Engineer: The surface this nanobody covers is a patch of helices, strands and loops on a VOC domain-containing protein.

The target sequence is: MAQYISHISLIVADYDQAITFYTQILGFELVEDTRLSDDKRWVLVKPKGQAGCSLLLARAATPEQMKAVGNQSGGRVFLFLYTDDFWRDYNMLLGKGVQFVRPPQEFDYGIVAVFADLYGNLWDLLQPA

The starting nanobody is: EVQLVESGGGVVQPGGSLRLSCAASGFIISKYRMSWVRQAPGKGPEWVSSIYLFLGATLYADSVKGRFTISRDNSKNTLYLQMNSLRPEDTALYYCAKEAYYNNVIDYSSQGTLVTVSS

The two are predicted to dock like this:
């Protein structure tokens, strides 16, 4: 018997702008984009590779959901993106204009920087030691 | 020192248009979520629209969607709100706000400019 986390919801203002950021800027894979109704889509993106859960892009529809755009974790780091080559990915993201709110730091456990997505949700970019 | 100075308010007839401006100093507006908020007489503050960092994604309250357009001019460090098809219920004090980078909390706001929509 096994369980795993298949998706994490990310509240977005617009499906297409979020798809553009996560796929064309971050280099994620678009796993699915299926129309469910006139105003709802099932959209999954994930880091390239064979493991891990997907982000489910969920368009904000209520005033309360609109408040969550850019505020998934109340100003803390939302998610941690592990990489096998920190400087390759850091320089690629920097060259595409991604805002790094905390610059690269080297620790015993790895190299870390913090970047913001298109709404200001924070991510670690981390290469473990 | 962070400052936000707004202008462009006034009296307009229903169906008319106004463009509000908010000049920012002491920070770069494209690095933060910037918002327009309004407060009608005798009512609490109502969020109107936001423009986000980086790509300039926008979000609108349902009450103004399709009629108002938020934008920014990074070379002038200025935020705008183009208000079309104005209605009497849009009458309010309008002000711009800068959010704190990480927590969706308004850091600074302008004093506001009055928009009156009446015959």
């Amino acid at each position: 018997m096994a369980q795993y986390i298949s998706h994490i919801s990310l509240i977005v203002a617009d499906y297409d702008q979020a798809i553009t950021f996560y796929t064309q800027i971050l280099g994620f894979e678009l796993v699915e984009d299926t129309r469910l109704s006139d105003d709802k889509r099932w959209v999954l993106v994930k880091p390239k590779g064979q493991a891990g859960c997907s982000l489910l892009l969920a368009r904000a529809a209520t005033p309360e959901q609109m408040k969550a755009v850019g505020n998934q974790s109340g100003g803390r780091v939302f998610l941690f993106l592990y990489t096998d080559d920190f400087w390759r990915d850091y320089n690629m993201l920097l060259g595409k204009g991604v805002q790094f709110v905390r610059p690269p730091q080297e620790f015993d456990y790895g190299i870390v920087a913090v970047f913001a997505d298109l709404y200001g949700n924070l991510w670690d970019l981390l290469q473990p030691a | 020192e962070v400052q936000l100075v707004e202008s462009g308010g006034g009296v307009v007839q229903p169906g008319g248009s106004l463009r509000l401006s908010c000049a920012a100093s002491g920070f770069i507006i494209s690095k933060y979520r910037m918002s327009w908020v309004r407060q009608a007489p005798g009512k609490g503050p109502e969020w109107v629209s936001s423009i986000y960092l980086f790509l300039g994604a926008t979000l609108y309250a349902d009450s103004v969607k399709g009629r108002f357009t938020i934008s920014r001019d990074n070379s002038k460090n200025t935020l705008y709100l183009q208000m079309n098809s104005l209605r009497p219920e849009d009458t309010a004090l309008y002000y711009c706000a800068k959010e704190a980078y990480y927590n969706n909390v308004i850091d600074y706001s302008s004093q506001g400019t009055l928009v009156t929509v009446s015959s």

Analyst: All the structures and binding effects here are computed, and none is measured. Numbering runs sequentially along each chain, without an antibody scheme.

Engineer: What does the binder mutation Tyr52 to Gly do?

Analyst: The mutant is predicted to bind far more weakly than the starting design, our incumbent until something beats it. Tyr52 rests against target Val69 and Tyr119. With glycine no reliable pose emerges, probably because that support is gone.

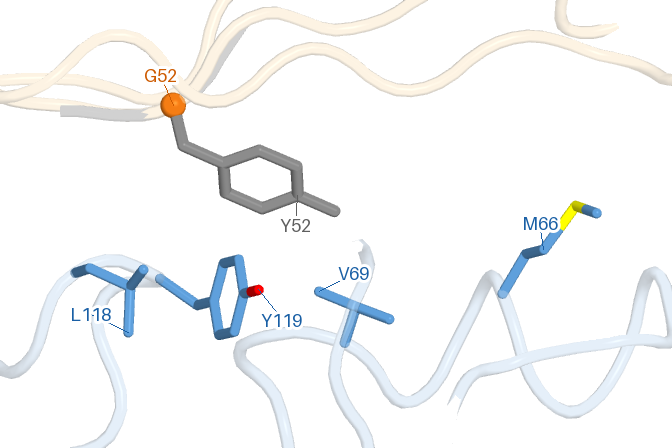
Tyr52 to Gly is overlaid on the earlier pose near target Val69 and Tyr119, with the old side chain gray, the new residue orange and target residues blue. Only one of the repeated predictions is pictured each time, with dashes for its possible hydrogen bonds; the text goes by what most predictions agree on, which may be fewer bonds.

Engineer: And Tyr52 to Val?

Analyst: Predicted binding is about unchanged. Valine keeps target Tyr119 but loses Val69, while other contacts come and go. A smaller nonpolar side chain apparently suffices.

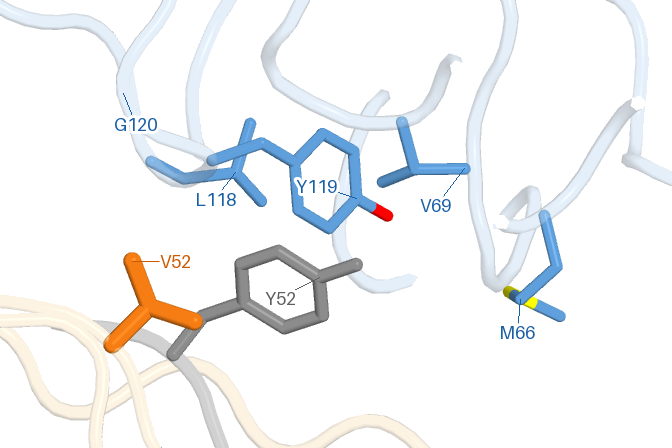
Tyr52 to Val is shown with target Val69, Leu118 and Tyr119.

Engineer: What about Asn104 to Ser?

Analyst: It makes little predicted difference. Asn104 hydrogen-bonds to the target's Lys67 backbone and touches Asn71, whereas serine has no lasting contact. A new bond from binder Tyr52 to the target's Val69 backbone may compensate.

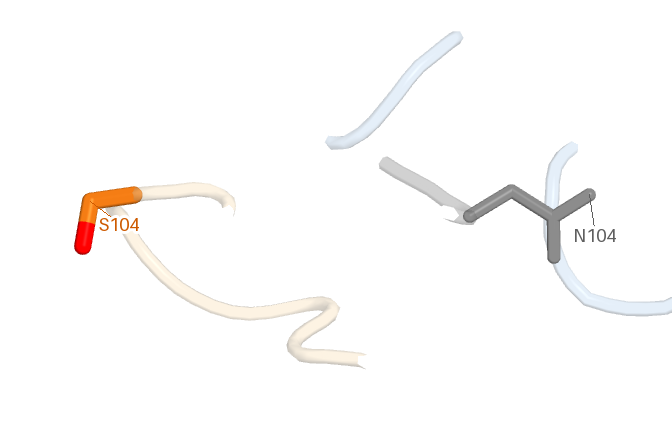
Asn104 to Ser is shown with the old binder overlaid on the new pose and no target residue close enough to draw.

Engineer: Tyr52 to Phe?

Analyst: This is predicted to strengthen binding, and the mutant becomes the incumbent. The ring still meets target Val69 and Tyr119, and binder Lys31 gains a backbone hydrogen bond to target Gln99. This largely nonpolar spot may prefer a ring without a hydroxyl.

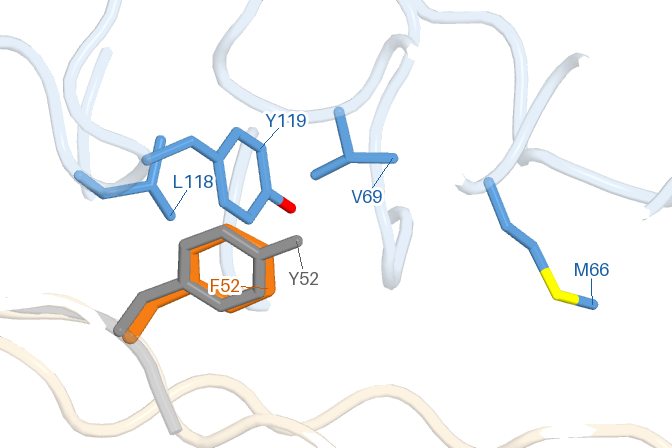
Tyr52 to Phe appears beside target Val69 and Tyr119.

Engineer: How does Phe54 to Asn fare?

Analyst: It is predicted to weaken binding. Phe54 lies against target Phe21, Ile25 and Gly97. Asparagine trades that packing for a hydrogen bond to the Gly97 backbone, and binder Leu53 loses target Leu118 and Tyr119. The bond seems a poor substitute for buried hydrophobic surface.

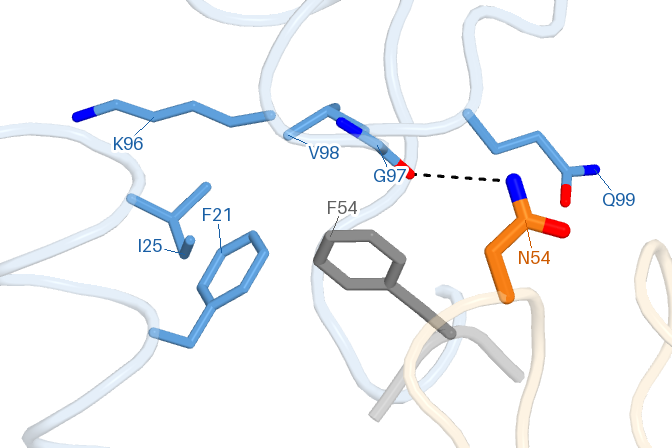
Phe54 to Asn is shown with target Phe21, Ile25 and Gly97.

Engineer: And Phe54 to Thr?

Analyst: That mutant is predicted to bind far more weakly. Threonine and binder Tyr102 both gain hydrogen bonds to target Gln99, but the ring's packing disappears. Again, a small polar residue seems ill suited to this hydrophobic patch.

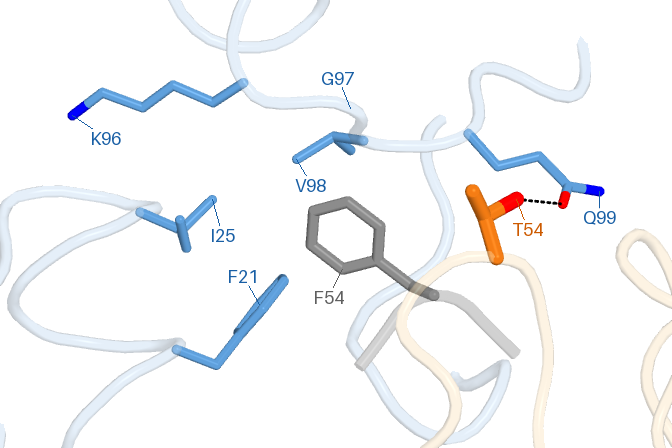
Phe54 to Thr is shown with target Phe21, Ile25 and Gln99.

Engineer: What happens with Leu59 to Val?

Analyst: Binding is predicted to weaken. Leucine spans target Ala13, Met66 and Val69, while valine, probably too short, reaches only Met66. Binder Lys31 also loses its bond to target Gln99, and binder Ala57 its contact with target Tyr119.

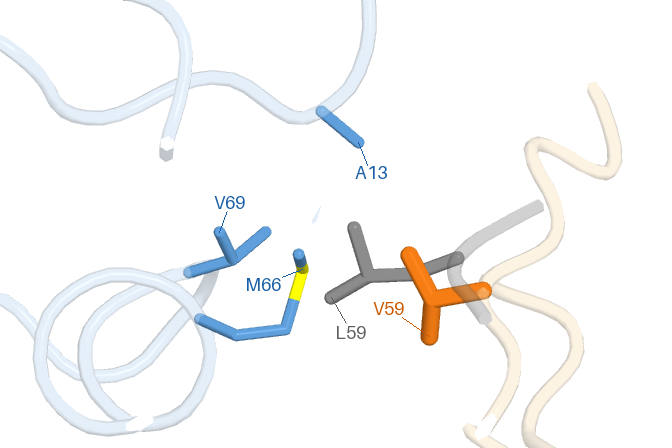
Leu59 to Val appears with target Ala13, Met66 and Val69.

Engineer: Lys31 to Arg?

Analyst: The prediction is level with the incumbent, so lysine stays. Both long, positively charged side chains lean on target Gln99, and losing the backbone hydrogen bond there carries no evident cost.

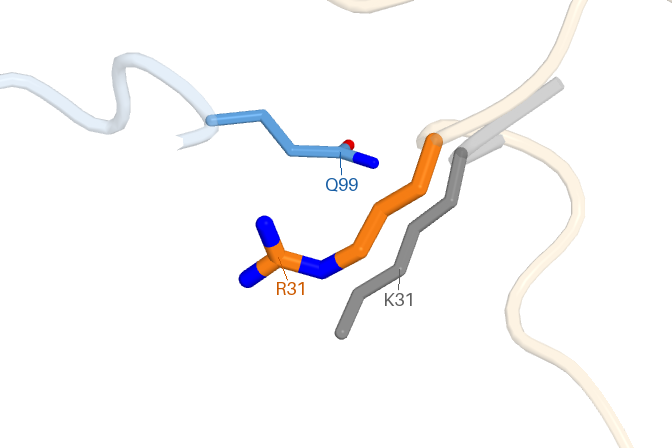
Lys31 to Arg is shown beside target Gln99.

Engineer: What about Arg33 to His?

Analyst: It is predicted to weaken binding sharply. Arg33 hydrogen-bonds to the target's Val69 backbone, and the mutant cannot be placed with confidence. Histidine plausibly lacks the reach to make that bond.

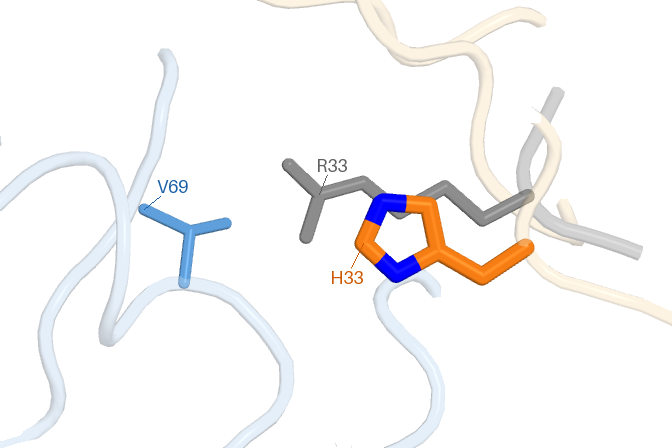
Arg33 to His is shown beside target Val69.

Engineer: Ala57 to Asn?

Analyst: This mutant is predicted to bind much more weakly. Alanine's methyl group sits against target Tyr119. A larger, polar amide may not fit there, though the mutant gives no dependable pose to check.

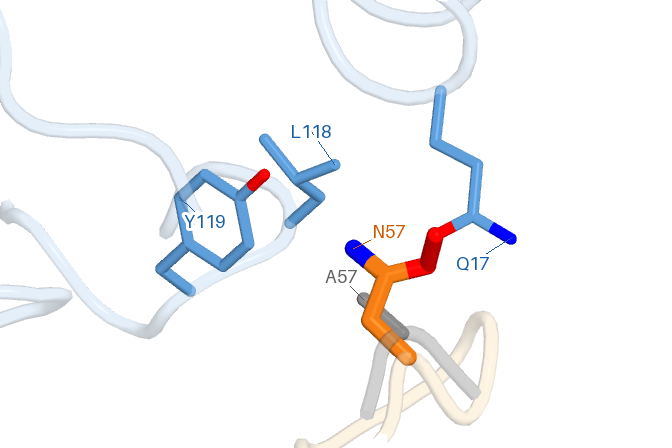
Ala57 to Asn appears with target Gln17, Leu118 and Tyr119.

Engineer: How about Tyr102 to Gly?

Analyst: The mutant is predicted to bind far more tightly and takes over as incumbent, carrying Phe52 along. Tyrosine lies against target Gly75 and Leu122, whereas glycine makes backbone-to-backbone hydrogen bonds with Gly75 and Gly120. Removing the ring may let the binder loop settle closer.

Elsewhere, binder Leu55 gains packing and a backbone bond with target Gln17, and binder Tyr101 reaches target Ala116. Hydrogen bonds to target Gln99 and a contact with Asn71 are lost.

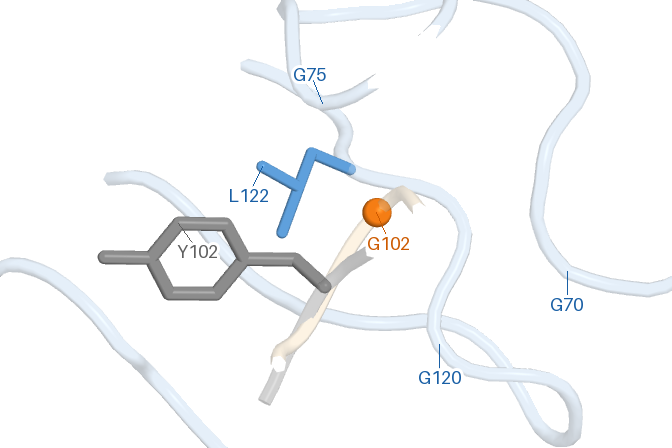
Tyr102 to Gly is shown with target Gly75, Gly120 and Leu122.

Engineer: What if Leu53 to Phe, Phe54 to Ser, Tyr101 to Asp and Asn104 to Trp come together?

Analyst: They are predicted to weaken binding greatly, leaving no trustworthy pose. In the incumbent, Leu53 touches target Leu118 and Tyr119, Phe54 covers the target's Phe21 patch, Tyr101 meets target Gln99, Val101 and Ala116, and Asn104 bonds to the target's Lys67 backbone. Serine at 54 echoes the earlier polar substitutions, but no single mutation can be blamed.

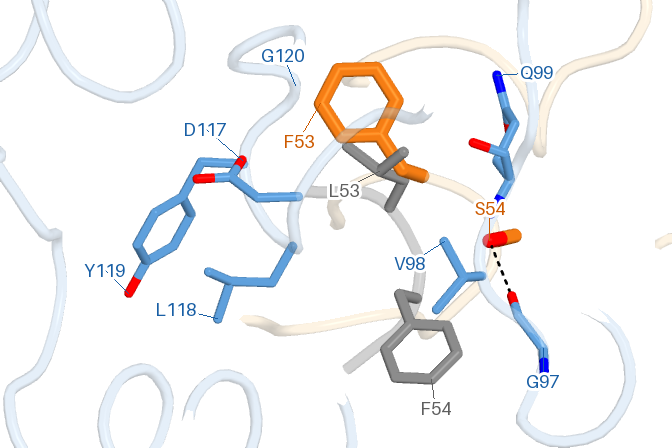
Leu53 to Phe and Phe54 to Ser appear with target Gly97, Gln99, Leu118 and Tyr119.

Engineer: And Phe54 to Leu alone?

Analyst: Predicted binding holds about steady, and the incumbent stands. Leucine keeps target Phe21 and Gly97 while giving up Ile25 and Lys96, and its binder neighbours shed some packing. Hydrophobic bulk seems to matter more here than aromaticity.

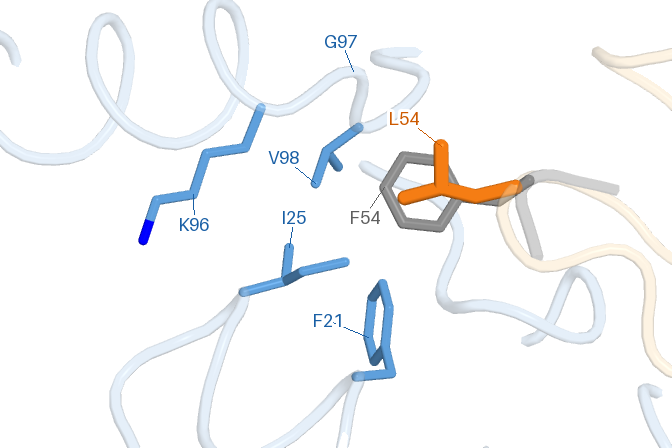
Phe54 to Leu is shown with target Phe21, Ile25, Lys96 and Gly97.

Engineer: What about Ile28 to Thr, Leu53 to Tyr, Phe54 to Leu and Gly56 to Lys together?

Analyst: This mutant is predicted to bind more tightly, so all four enter the incumbent. Where Leu53 touches target Leu118 and Tyr119, tyrosine lies along Val98, Gln99, Ala116, Asp117 and Leu118, and hydrogen-bonds to the Gln99 and Ala116 backbones.

Binder Leu54 keeps target Phe21 and Gly97. Before and after, binder position 28 makes no stable contact and position 56 only grazes target Gln17. Tyr53, offering both a ring and a hydroxyl, is a plausible contributor, but no mutant isolates it.

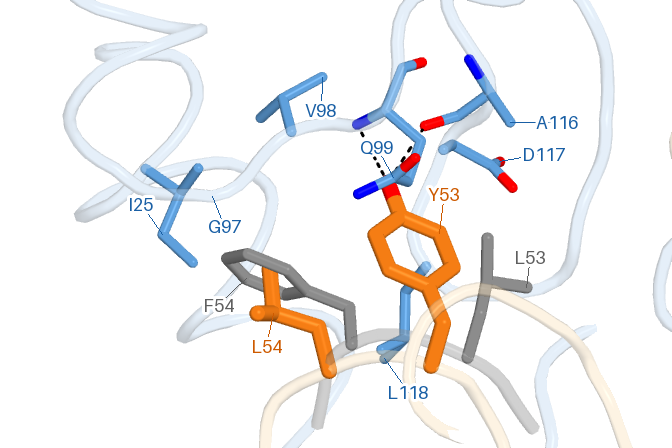
Leu53 to Tyr and Phe54 to Leu appear with target Gly97, Gln99, Ala116 and Leu118.

Engineer: And the combination of Lys31 to Ile, Leu55 to Gln, Ala57 to Val and Gly102 to Val?

Analyst: It is predicted to weaken binding severely, and no convincing pose remains. The incumbent's Lys31 meets target Gln99, its Leu55 meets target Thr20, Phe21 and Leu118, and its Ala57 also meets Leu118. Valine at 102 could obstruct the backbone bonds to target Gly75 and Gly120, but the four effects cannot be separated.

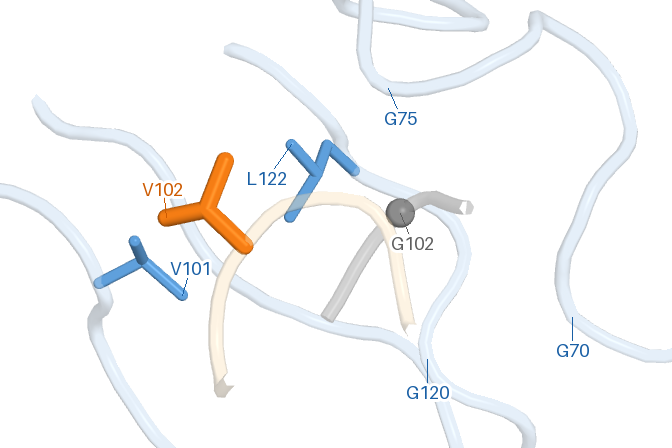
Gly102 to Val is overlaid on the earlier pose near target Gly75, Gly120 and Leu122.

Engineer: Leu55 to Asn?

Analyst: The mutant is predicted to bind more weakly. Leucine nestles against target Thr20, Phe21 and Leu118, which asparagine only brushes, and binder Leu54 loses target Gly97. The polar amide probably covers this greasy surface poorly.

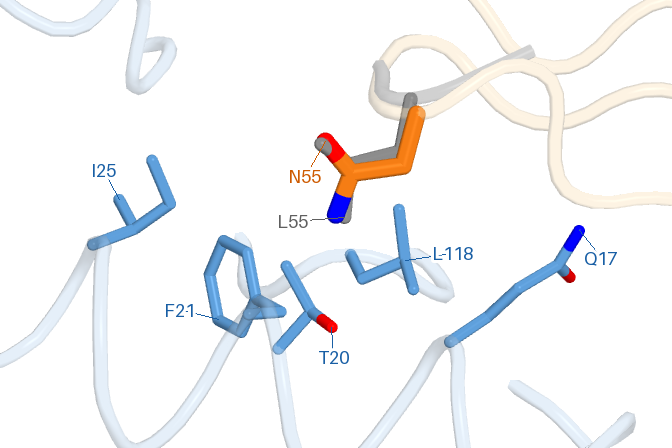
Leu55 to Asn is shown with target Thr20, Phe21 and Leu118.

Engineer: What does Leu59 to Tyr do?

Analyst: It leaves predicted binding much the same, so leucine stays. Tyrosine spans the same target residues, Ala13, Met66 and Val69, with some reshuffling of contacts nearby. That fits the idea that this position needs reach.

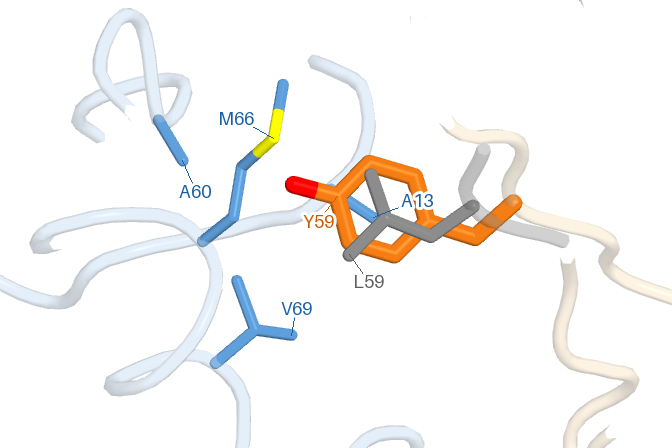
Leu59 to Tyr appears with target Ala13, Met66 and Val69.

Engineer: Which design comes out best overall?

Analyst: The incumbent carrying Ile28 to Thr, Tyr52 to Phe, Leu53 to Tyr, Phe54 to Leu, Gly56 to Lys and Tyr102 to Gly. It is predicted to bind far more tightly than the start, with a confidently modelled interface.

Its sequence is: EVQLVESGGGVVQPGGSLRLSCAASGFTISKYRMSWVRQAPGKGPEWVSSIFYLLKATLYADSVKGRFTISRDNSKNTLYLQMNSLRPEDTALYYCAKEAYGNNVIDYSSQGTLVTVSS

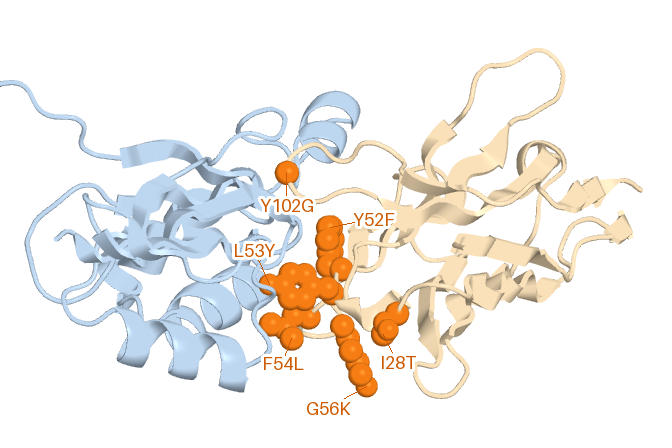
The whole final complex shows the target in pale blue and the binder in pale orange, with side chains that differ from the start as orange spheres.

Engineer: So what does this target want from a binder?

Analyst: The predictions favor hydrophobic packing combined with hydrogen bonds to the target's backbone. For packing, they favor phenylalanine at binder position 52 against target Val69 and Tyr119, leucine or phenylalanine at 54 and leucine at 55 around target Phe21, and leucine or tyrosine at 59 across target Ala13, Met66 and Val69.

For backbone bonds, they favor the binder's long Arg33 reaching target Val69 and its Gly102 approaching target Gly75 and Gly120. Binder Tyr53 offers both kinds of contact, though its support comes only from a combined mutant.

In the binder, they argue against glycine at 52, small polar residues at 54 or 55, asparagine in place of Ala57, valine at 59 and histidine at 33.